The target was an archaeal Roadblock/LAMTOR2 domain-containing protein, possibly a single domain of it: MEQRVLDGLLATEGVLQVALLDRDGLVTCTAPRHDDTVERLGQAVGPLDASKQSRITLHGEHGCVMAQSLKGGRVLILKCETGVNLGRIRGDFDQAIAAFDAAVL

The starting binder was a nanobody, numbered sequentially along its chain: EVQLQASGGGLVQAGGSLRLSCAASGSGFRITYMAWYRQSPGKERELVAKSEGGSTEYADSVKGRFTISNDAAKNTVDLQMNSLKPEDTAVYYCNAFFKILGSPINEYELVWGQGTQVTVSS

Backbone model:
């Protein structure tokens, strides 16, 4: 289920990488699979406030990174190209978050 | 949308001073962090100074010579650079961490300004 959600996000036009981190900051799932840049995504977003739902968007010369804390302390991270439709990407990101949060009891 | 504009670079003789300014434009945000970085030819971009929550931090190479200051009313952060050395020659970049107001969650954006060239001649 987790991999299917990340694969769906990766399919959105302009999305380059997606990762799911556990509450200890360890990568548990990526799309594409076998992604050697995932730790740099985690470093780029810095620590999120795990006590509240938080989203950070980083705007750089080579793209955008979006990260949000999930219920249960996990973090969803997405990297996308420059010049893309961020509104659509945010919408798909929100749907993925809702899918993960709905699975937490 | 939030944008940053860096200004104040130029050519100065060693021992001189410059004041860089980084101004945030837009609305619906509160700045929680601003910083200056620099990139010298052939080197990686390095942190020069940052201001976060009333605290300041400086690279060892600029302590005592550079001062970061901010004006929350103007949404600016300045870098006063004194006793400049040829080694301070670089492109200087500012960035800022913005809290988005009115969001149903804690939402932040990190934005970079365009660089401003500082050249220190001996």

All structures and binding outcomes here are computer predictions, not measurements.

## Round 1: Glu109

Changing the binder's glutamate 109 to asparagine, in the CDR3 loop, was predicted to diminish binding. Glu109 had rested against the target's His59, hydrogen-bonded to it and formed a salt bridge with target Arg90. The variant had no reliable modelled pose, but a shorter, neutral side chain may have been unable to maintain those contacts.

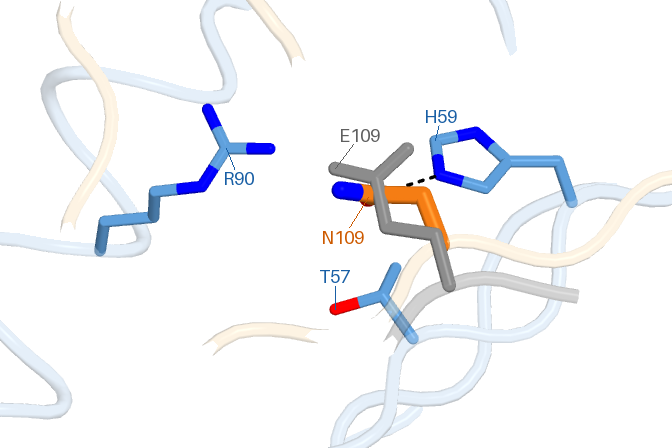
Glutamate 109 (gray) to asparagine (orange), with target Thr57, His59 and Arg90 (blue). Dashes in these pictures mark polar contacts in a single prediction; some don't hold up in repeat predictions, and the text doesn't count them.

## Round 2: Asn106

The edit of asparagine 106 to proline, also in CDR3, diminished predicted binding. Asn106 had lain against target Lys52 and Ser54, its backbone hydrogen-bonding to those of Gln53 and Arg55. Proline lacks an amide hydrogen and probably disrupted this pairing, although no dependable pose emerged to show it.

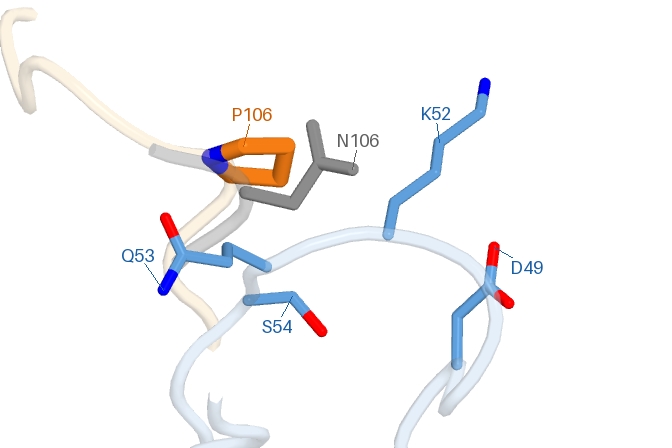
Asparagine 106 to proline, with target Lys52, Gln53 and Ser54.

## Round 3: Leu110

Converting CDR3's leucine 110 to proline was predicted to diminish binding sharply. Leu110 had paired its backbone with target Thr57 and His59 and packed against Leu58, all on one strand. The variant could not be placed with confidence; proline's rigid ring and missing donor were likely incompatible with strand pairing.

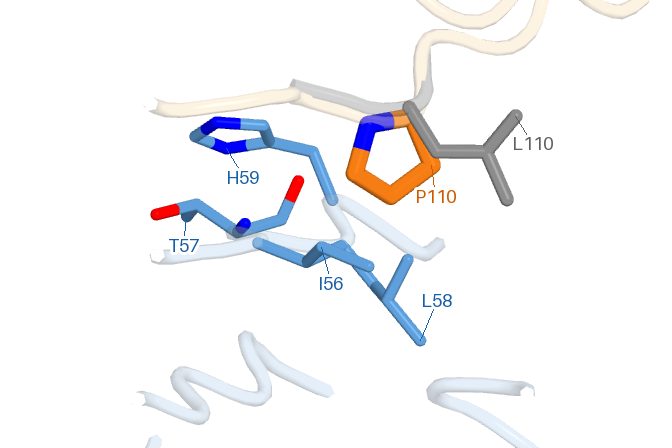
Leucine 110 to proline, overlaid on the parent's pose, with target Thr57, Leu58 and His59.

## Round 4: Ile105

With isoleucine 105 changed to serine in CDR3, predicted binding was greatly diminished. Ile105 had leaned on Gln53, in the target loop preceding the strand. The variant's pose was uncertain, but serine offered much less nonpolar surface for that contact.

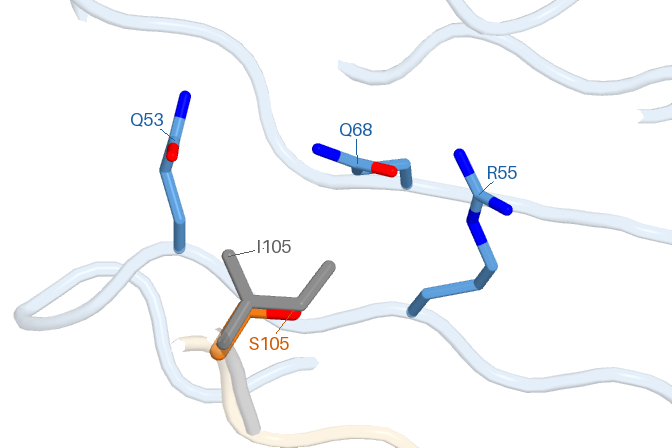
Isoleucine 105 to serine, overlaid on the parent's pose, with target Gln53, Arg55 and Gln68.

## Round 5: Val111

Changing CDR3's valine 111 to asparagine was predicted to boost binding. Valine had only grazed target His59, whereas asparagine settled against it, perhaps because an amide suited the polar ring. The salt bridge from binder Glu109 to target Arg90 disappeared, suggesting that it was dispensable. This variant became the parent sequence.

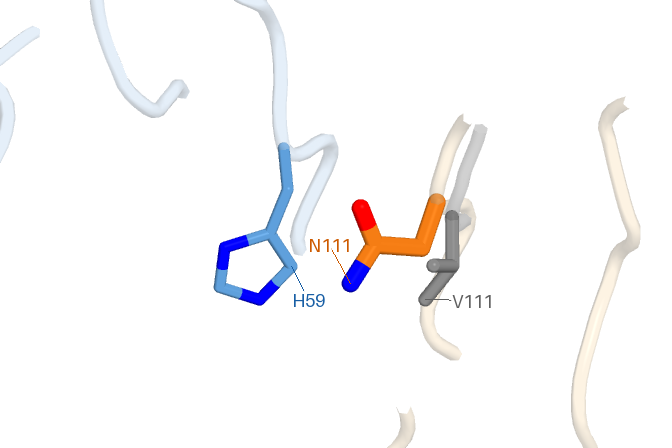
Valine 111 to asparagine, with target His59.

## Round 6: Leu110

Replacing leucine 110 with tryptophan diminished predicted binding. No trustworthy pose took the place of leucine's backbone pairing and its contact with target Leu58. The large indole may have been hard to accommodate so close to the target strand.

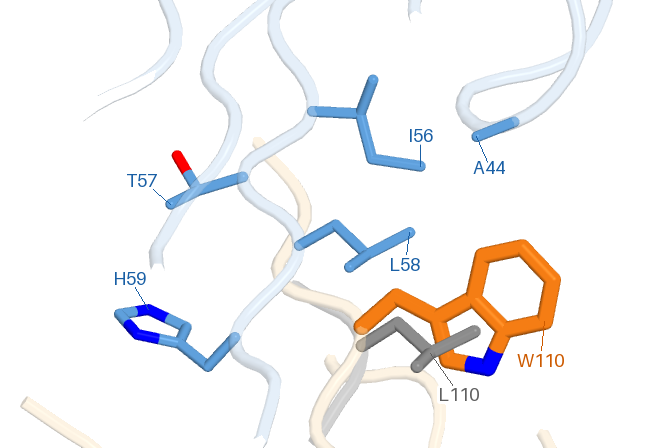
Leucine 110 to tryptophan, with target Ile56, Thr57, Leu58 and His59.

## Round 7: Glu109

The edit of glutamate 109 to isoleucine was predicted to diminish binding severely. In the parent sequence, glutamate still touched and hydrogen-bonded to target His59. Isoleucine's side chain could offer no such bond, a plausible cost, though the variant's placement was unresolved.

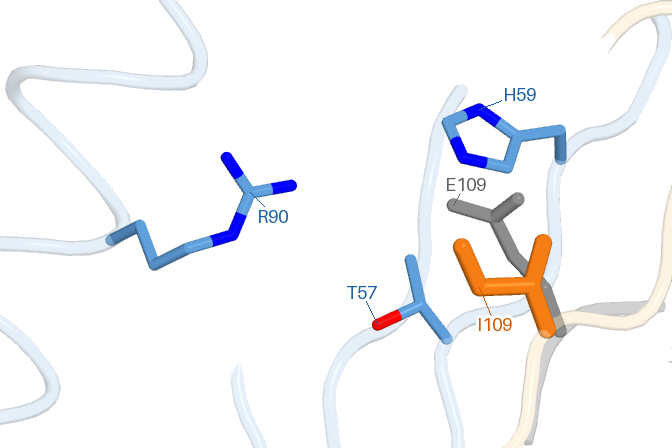
Glutamate 109 to isoleucine, with target Thr57, His59 and Arg90.

## Round 8: Thr32

A boost in predicted binding followed the change of threonine 32 to isoleucine, in CDR1. Neither residue made lasting contact with the target. Elsewhere, the binder's framework gained a salt bridge from Arg45 to target Glu61 and a hydrogen bond from Trp112 to the backbone of target His59. The effect was presumably indirect, by a route the contacts did not reveal. The edit joined Asn111 in the parent sequence.

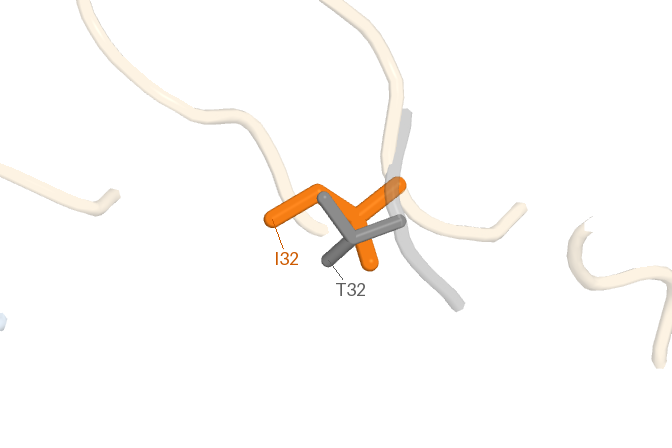
Threonine 32 to isoleucine, with no target residue near enough to be drawn.

## Round 9: Ile105

Changing isoleucine 105 to glutamate was predicted to diminish binding greatly. The packing against target Gln53 gave way to an uncertain pose. Although target Lys52 and Arg55 flanked that residue, a negative charge apparently could not substitute for a branched hydrocarbon.

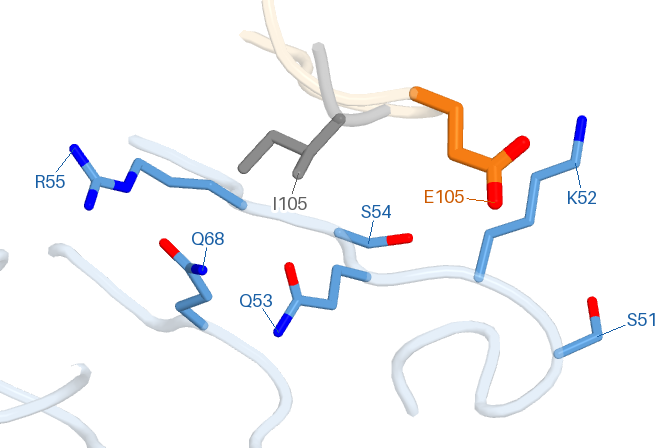
Isoleucine 105 to glutamate, overlaid on the parent's pose, with target Lys52, Gln53, Arg55 and Gln68.

## Round 10: Asn106

Predicted binding was much diminished by the edit of asparagine 106 to arginine. Arginine kept asparagine's packing and backbone bonds but brought a positive charge close to target Lys52, where repulsion was a likely penalty. Binder Arg45 also lost its salt bridge to target Glu61, and binder Trp112 now bonded to the backbone of target His59 through its own backbone instead of its side chain.

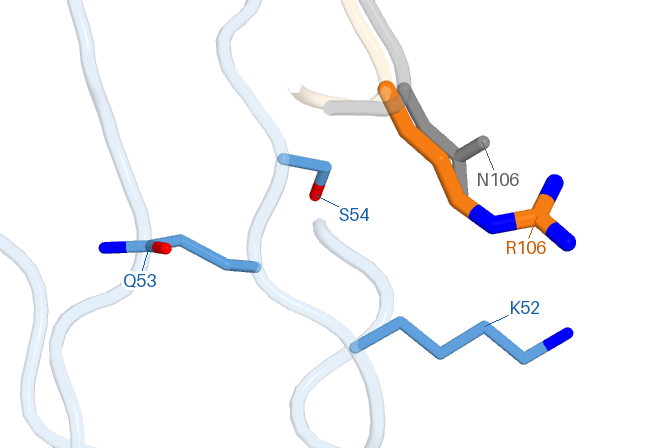
Asparagine 106 to arginine, with target Lys52, Gln53 and Ser54.

## Round 11: Glu109

Exchanging glutamate 109 for tyrosine was predicted to diminish binding. Glutamate by now packed against both target Thr57 and His59. Tyrosine did too, but traded the hydrogen bond to His59 for one to target Arg90, seemingly a poor exchange. The binder's Arg45 bridge was lost, and its Trp112 switched to backbone pairing.

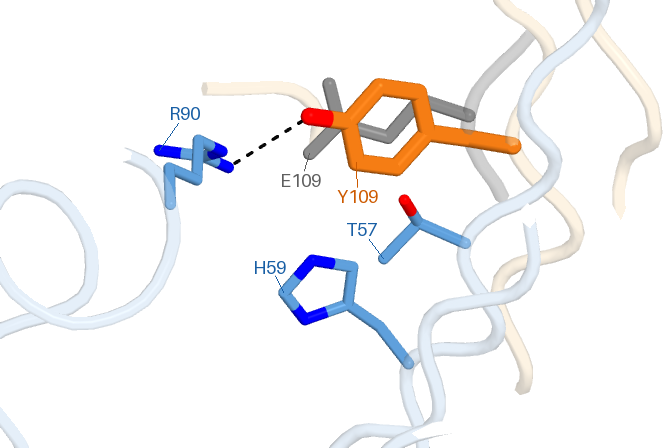
Glutamate 109 to tyrosine, with target Thr57, His59 and Arg90.

## Round 12: Glu109

The change of glutamate 109 to serine diminished predicted binding. Serine hydrogen-bonded to the backbone of target Thr57, but seemed too short to keep glutamate's packing or reach target His59. Binder Phe97 gained contact with target Ile56 and binder Trp112 again switched to backbone pairing, without making up the difference.

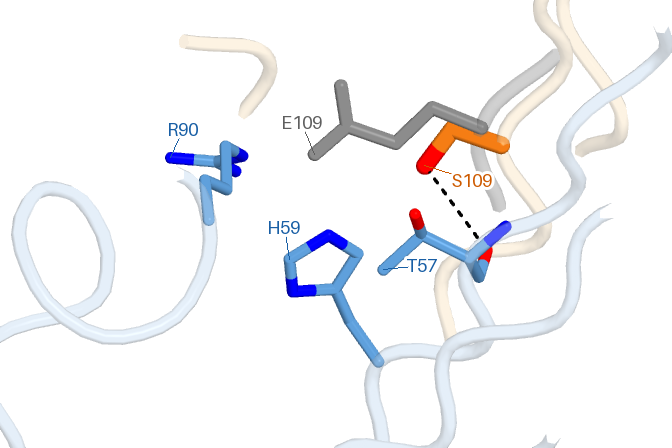
Glutamate 109 to serine, with target Thr57, His59 and Arg90.

## Round 13: Glu109

With glutamate 109 changed to leucine, binding was predicted to diminish. Leucine retained the contact with target Thr57 but neither touched nor bonded to His59, and binder Trp112 made the same switch. Similar bulk without a polar tip appeared insufficient.

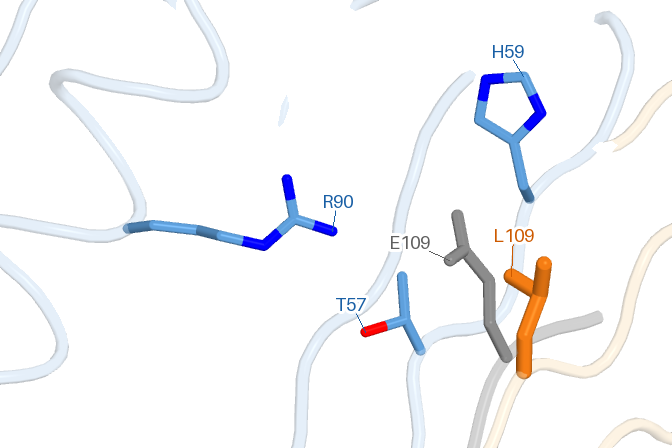
Glutamate 109 to leucine, with target Thr57, His59 and Arg90.

## Round 14: Glu109

Shortening glutamate 109 to aspartate was predicted to diminish binding. Aspartate preserved the charge, along with the packing and hydrogen bond at target His59, but no longer lay against Thr57. The binder's Arg45 bridge and Trp112 bond also vanished. Length therefore seemed to matter as well as chemistry: among the residues tried, only glutamate both packed against Thr57 and bonded to His59.

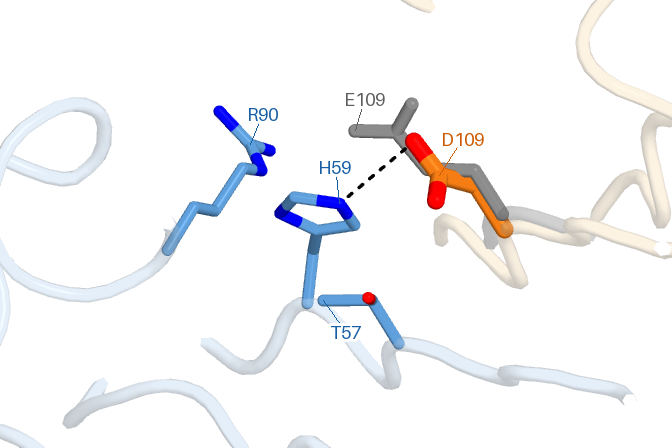
Glutamate 109 to aspartate, with target Thr57, His59 and Arg90.

## Round 15: Ile105

The edit of isoleucine 105 to asparagine greatly diminished predicted binding. Asparagine still touched target Gln53, so the contacts alone did not explain the loss. Isoleucine's nonpolar character, or its influence on the shape of CDR3, may have mattered more than proximity.

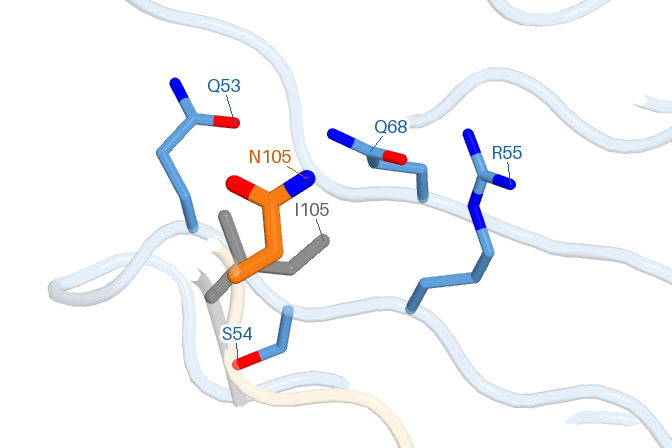
Isoleucine 105 to asparagine, with target Gln53, Ser54, Arg55 and Gln68.

## Round 16: Tyr108

Changing CDR3's tyrosine 108 to valine was predicted to diminish binding steeply. Tyr108 had sat in the middle of the pairing, backbone-bonded to target Arg55 and Thr57 and packed against Ile56. The variant had no credible pose. Since valine generally suits strands, the loss of the broad aromatic ring was the likelier cause.

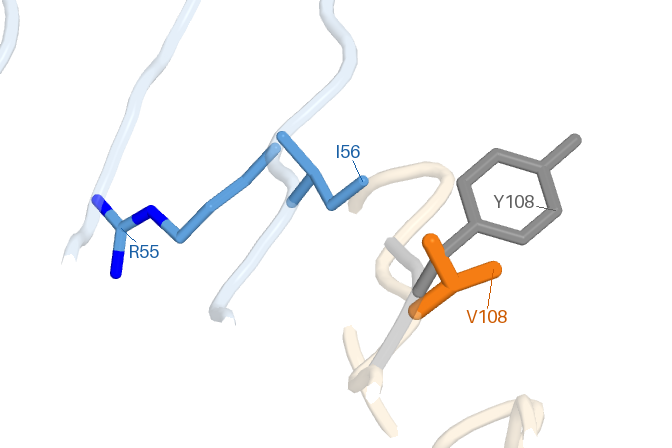
Tyrosine 108 to valine, with target Arg55 and Ile56.

## Round 17: Glu107

Predicted binding diminished when CDR3's glutamate 107 was changed to tryptophan. The indole kept the contact with target Arg55 and also reached Arg90, but binder Glu109 lost its hold on target His59. That disturbance, or the removal of a negative charge near the arginines, may have outweighed the added packing.

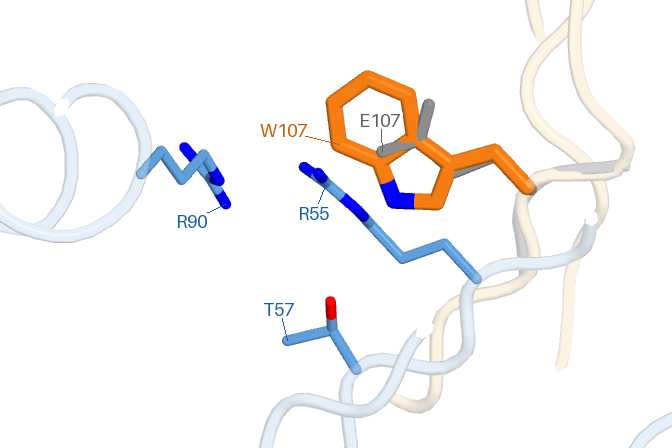
Glutamate 107 to tryptophan, with target Arg55, Thr57 and Arg90.

## Round 18: Ile105

Replacing isoleucine 105 with glutamine was predicted to diminish binding markedly, and it left no reliable pose in which to assess the contact with target Gln53. Polar residues here had fared badly whether short or long, neutral or charged, which pointed to a need for hydrophobicity or branching.

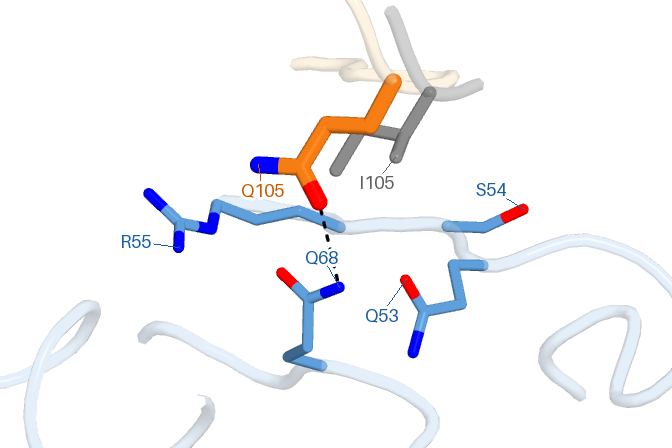
Isoleucine 105 to glutamine, with target Gln53, Ser54, Arg55 and Gln68.

## Round 19: Leu110

The edit of leucine 110 to asparagine was predicted to boost binding. Asparagine kept the backbone bond to target Thr57 and the contact with Leu58. It also packed against His59 and bonded to that residue's backbone through its side chain, replacing leucine's main-chain bond. A compact amide thus seemed to suit a site that had not tolerated proline or tryptophan.

In the binder's framework, Gln39 gained a hydrogen bond to target Glu61 and Glu44 gained one to target His62, although Glu44 also came near the like-charged Glu61. The binder's Arg45 bridge and its Asn111 contact with target His59 were lost. The edit was kept.

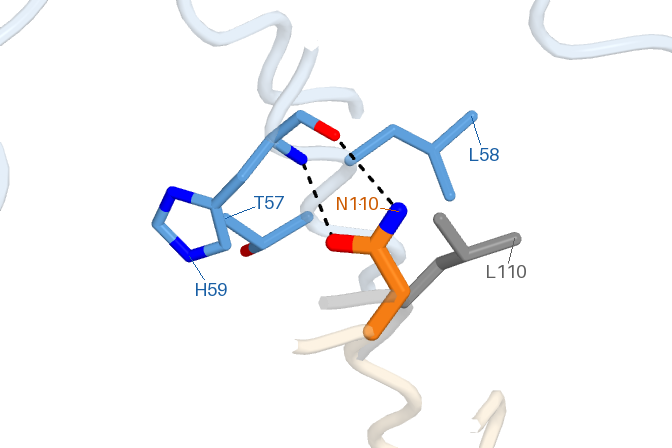
Leucine 110 to asparagine, with target Thr57, Leu58 and His59.

## What the predictions favored

The best design combined threonine 32 to isoleucine, leucine 110 to asparagine and valine 111 to asparagine. It had a confidently modelled interface and was predicted to bind far better than the starting nanobody.

Its sequence was: EVQLQASGGGLVQAGGSLRLSCAASGSGFRIIYMAWYRQSPGKERELVAKSEGGSTEYADSVKGRFTISNDAAKNTVDLQMNSLKPEDTAVYYCNAFFKILGSPINEYENNWGQGTQVTVSS

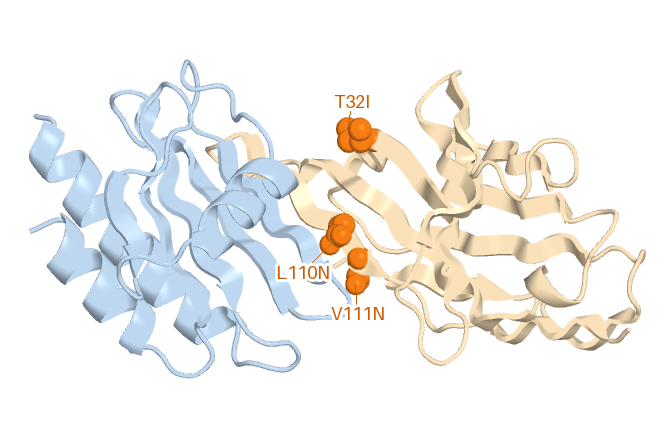
The final complex, with the target pale blue, the binder pale orange and the side chains that differ from the start as orange spheres.

The predictions favored a CDR3 that paired like an extra strand with the target from Gln53 to His59, through the backbones of binder residues 106, 108 and 110. Along it, the preferred side chains were nonpolar Ile105 against target Gln53, neutral Asn106 beside Lys52, acidic Glu107 by Arg55, aromatic Tyr108 against Ile56, and Glu109 reaching both Thr57 and His59. Small amides were favored at binder positions 110 and 111, near target His59, and isoleucine at 32, away from the interface. Binder Phe97 packed against target Ile56 and Leu58, while framework Gln39, Glu44 and Trp112 engaged target Glu61, His62 and His59, though none of these binder residues was itself edited.

The predictions disfavored proline in the paired segment, polar residues at binder position 105, a positive charge at 106, tryptophan at 107 or 110, a small side chain such as valine at 108, and every replacement tried for Glu109.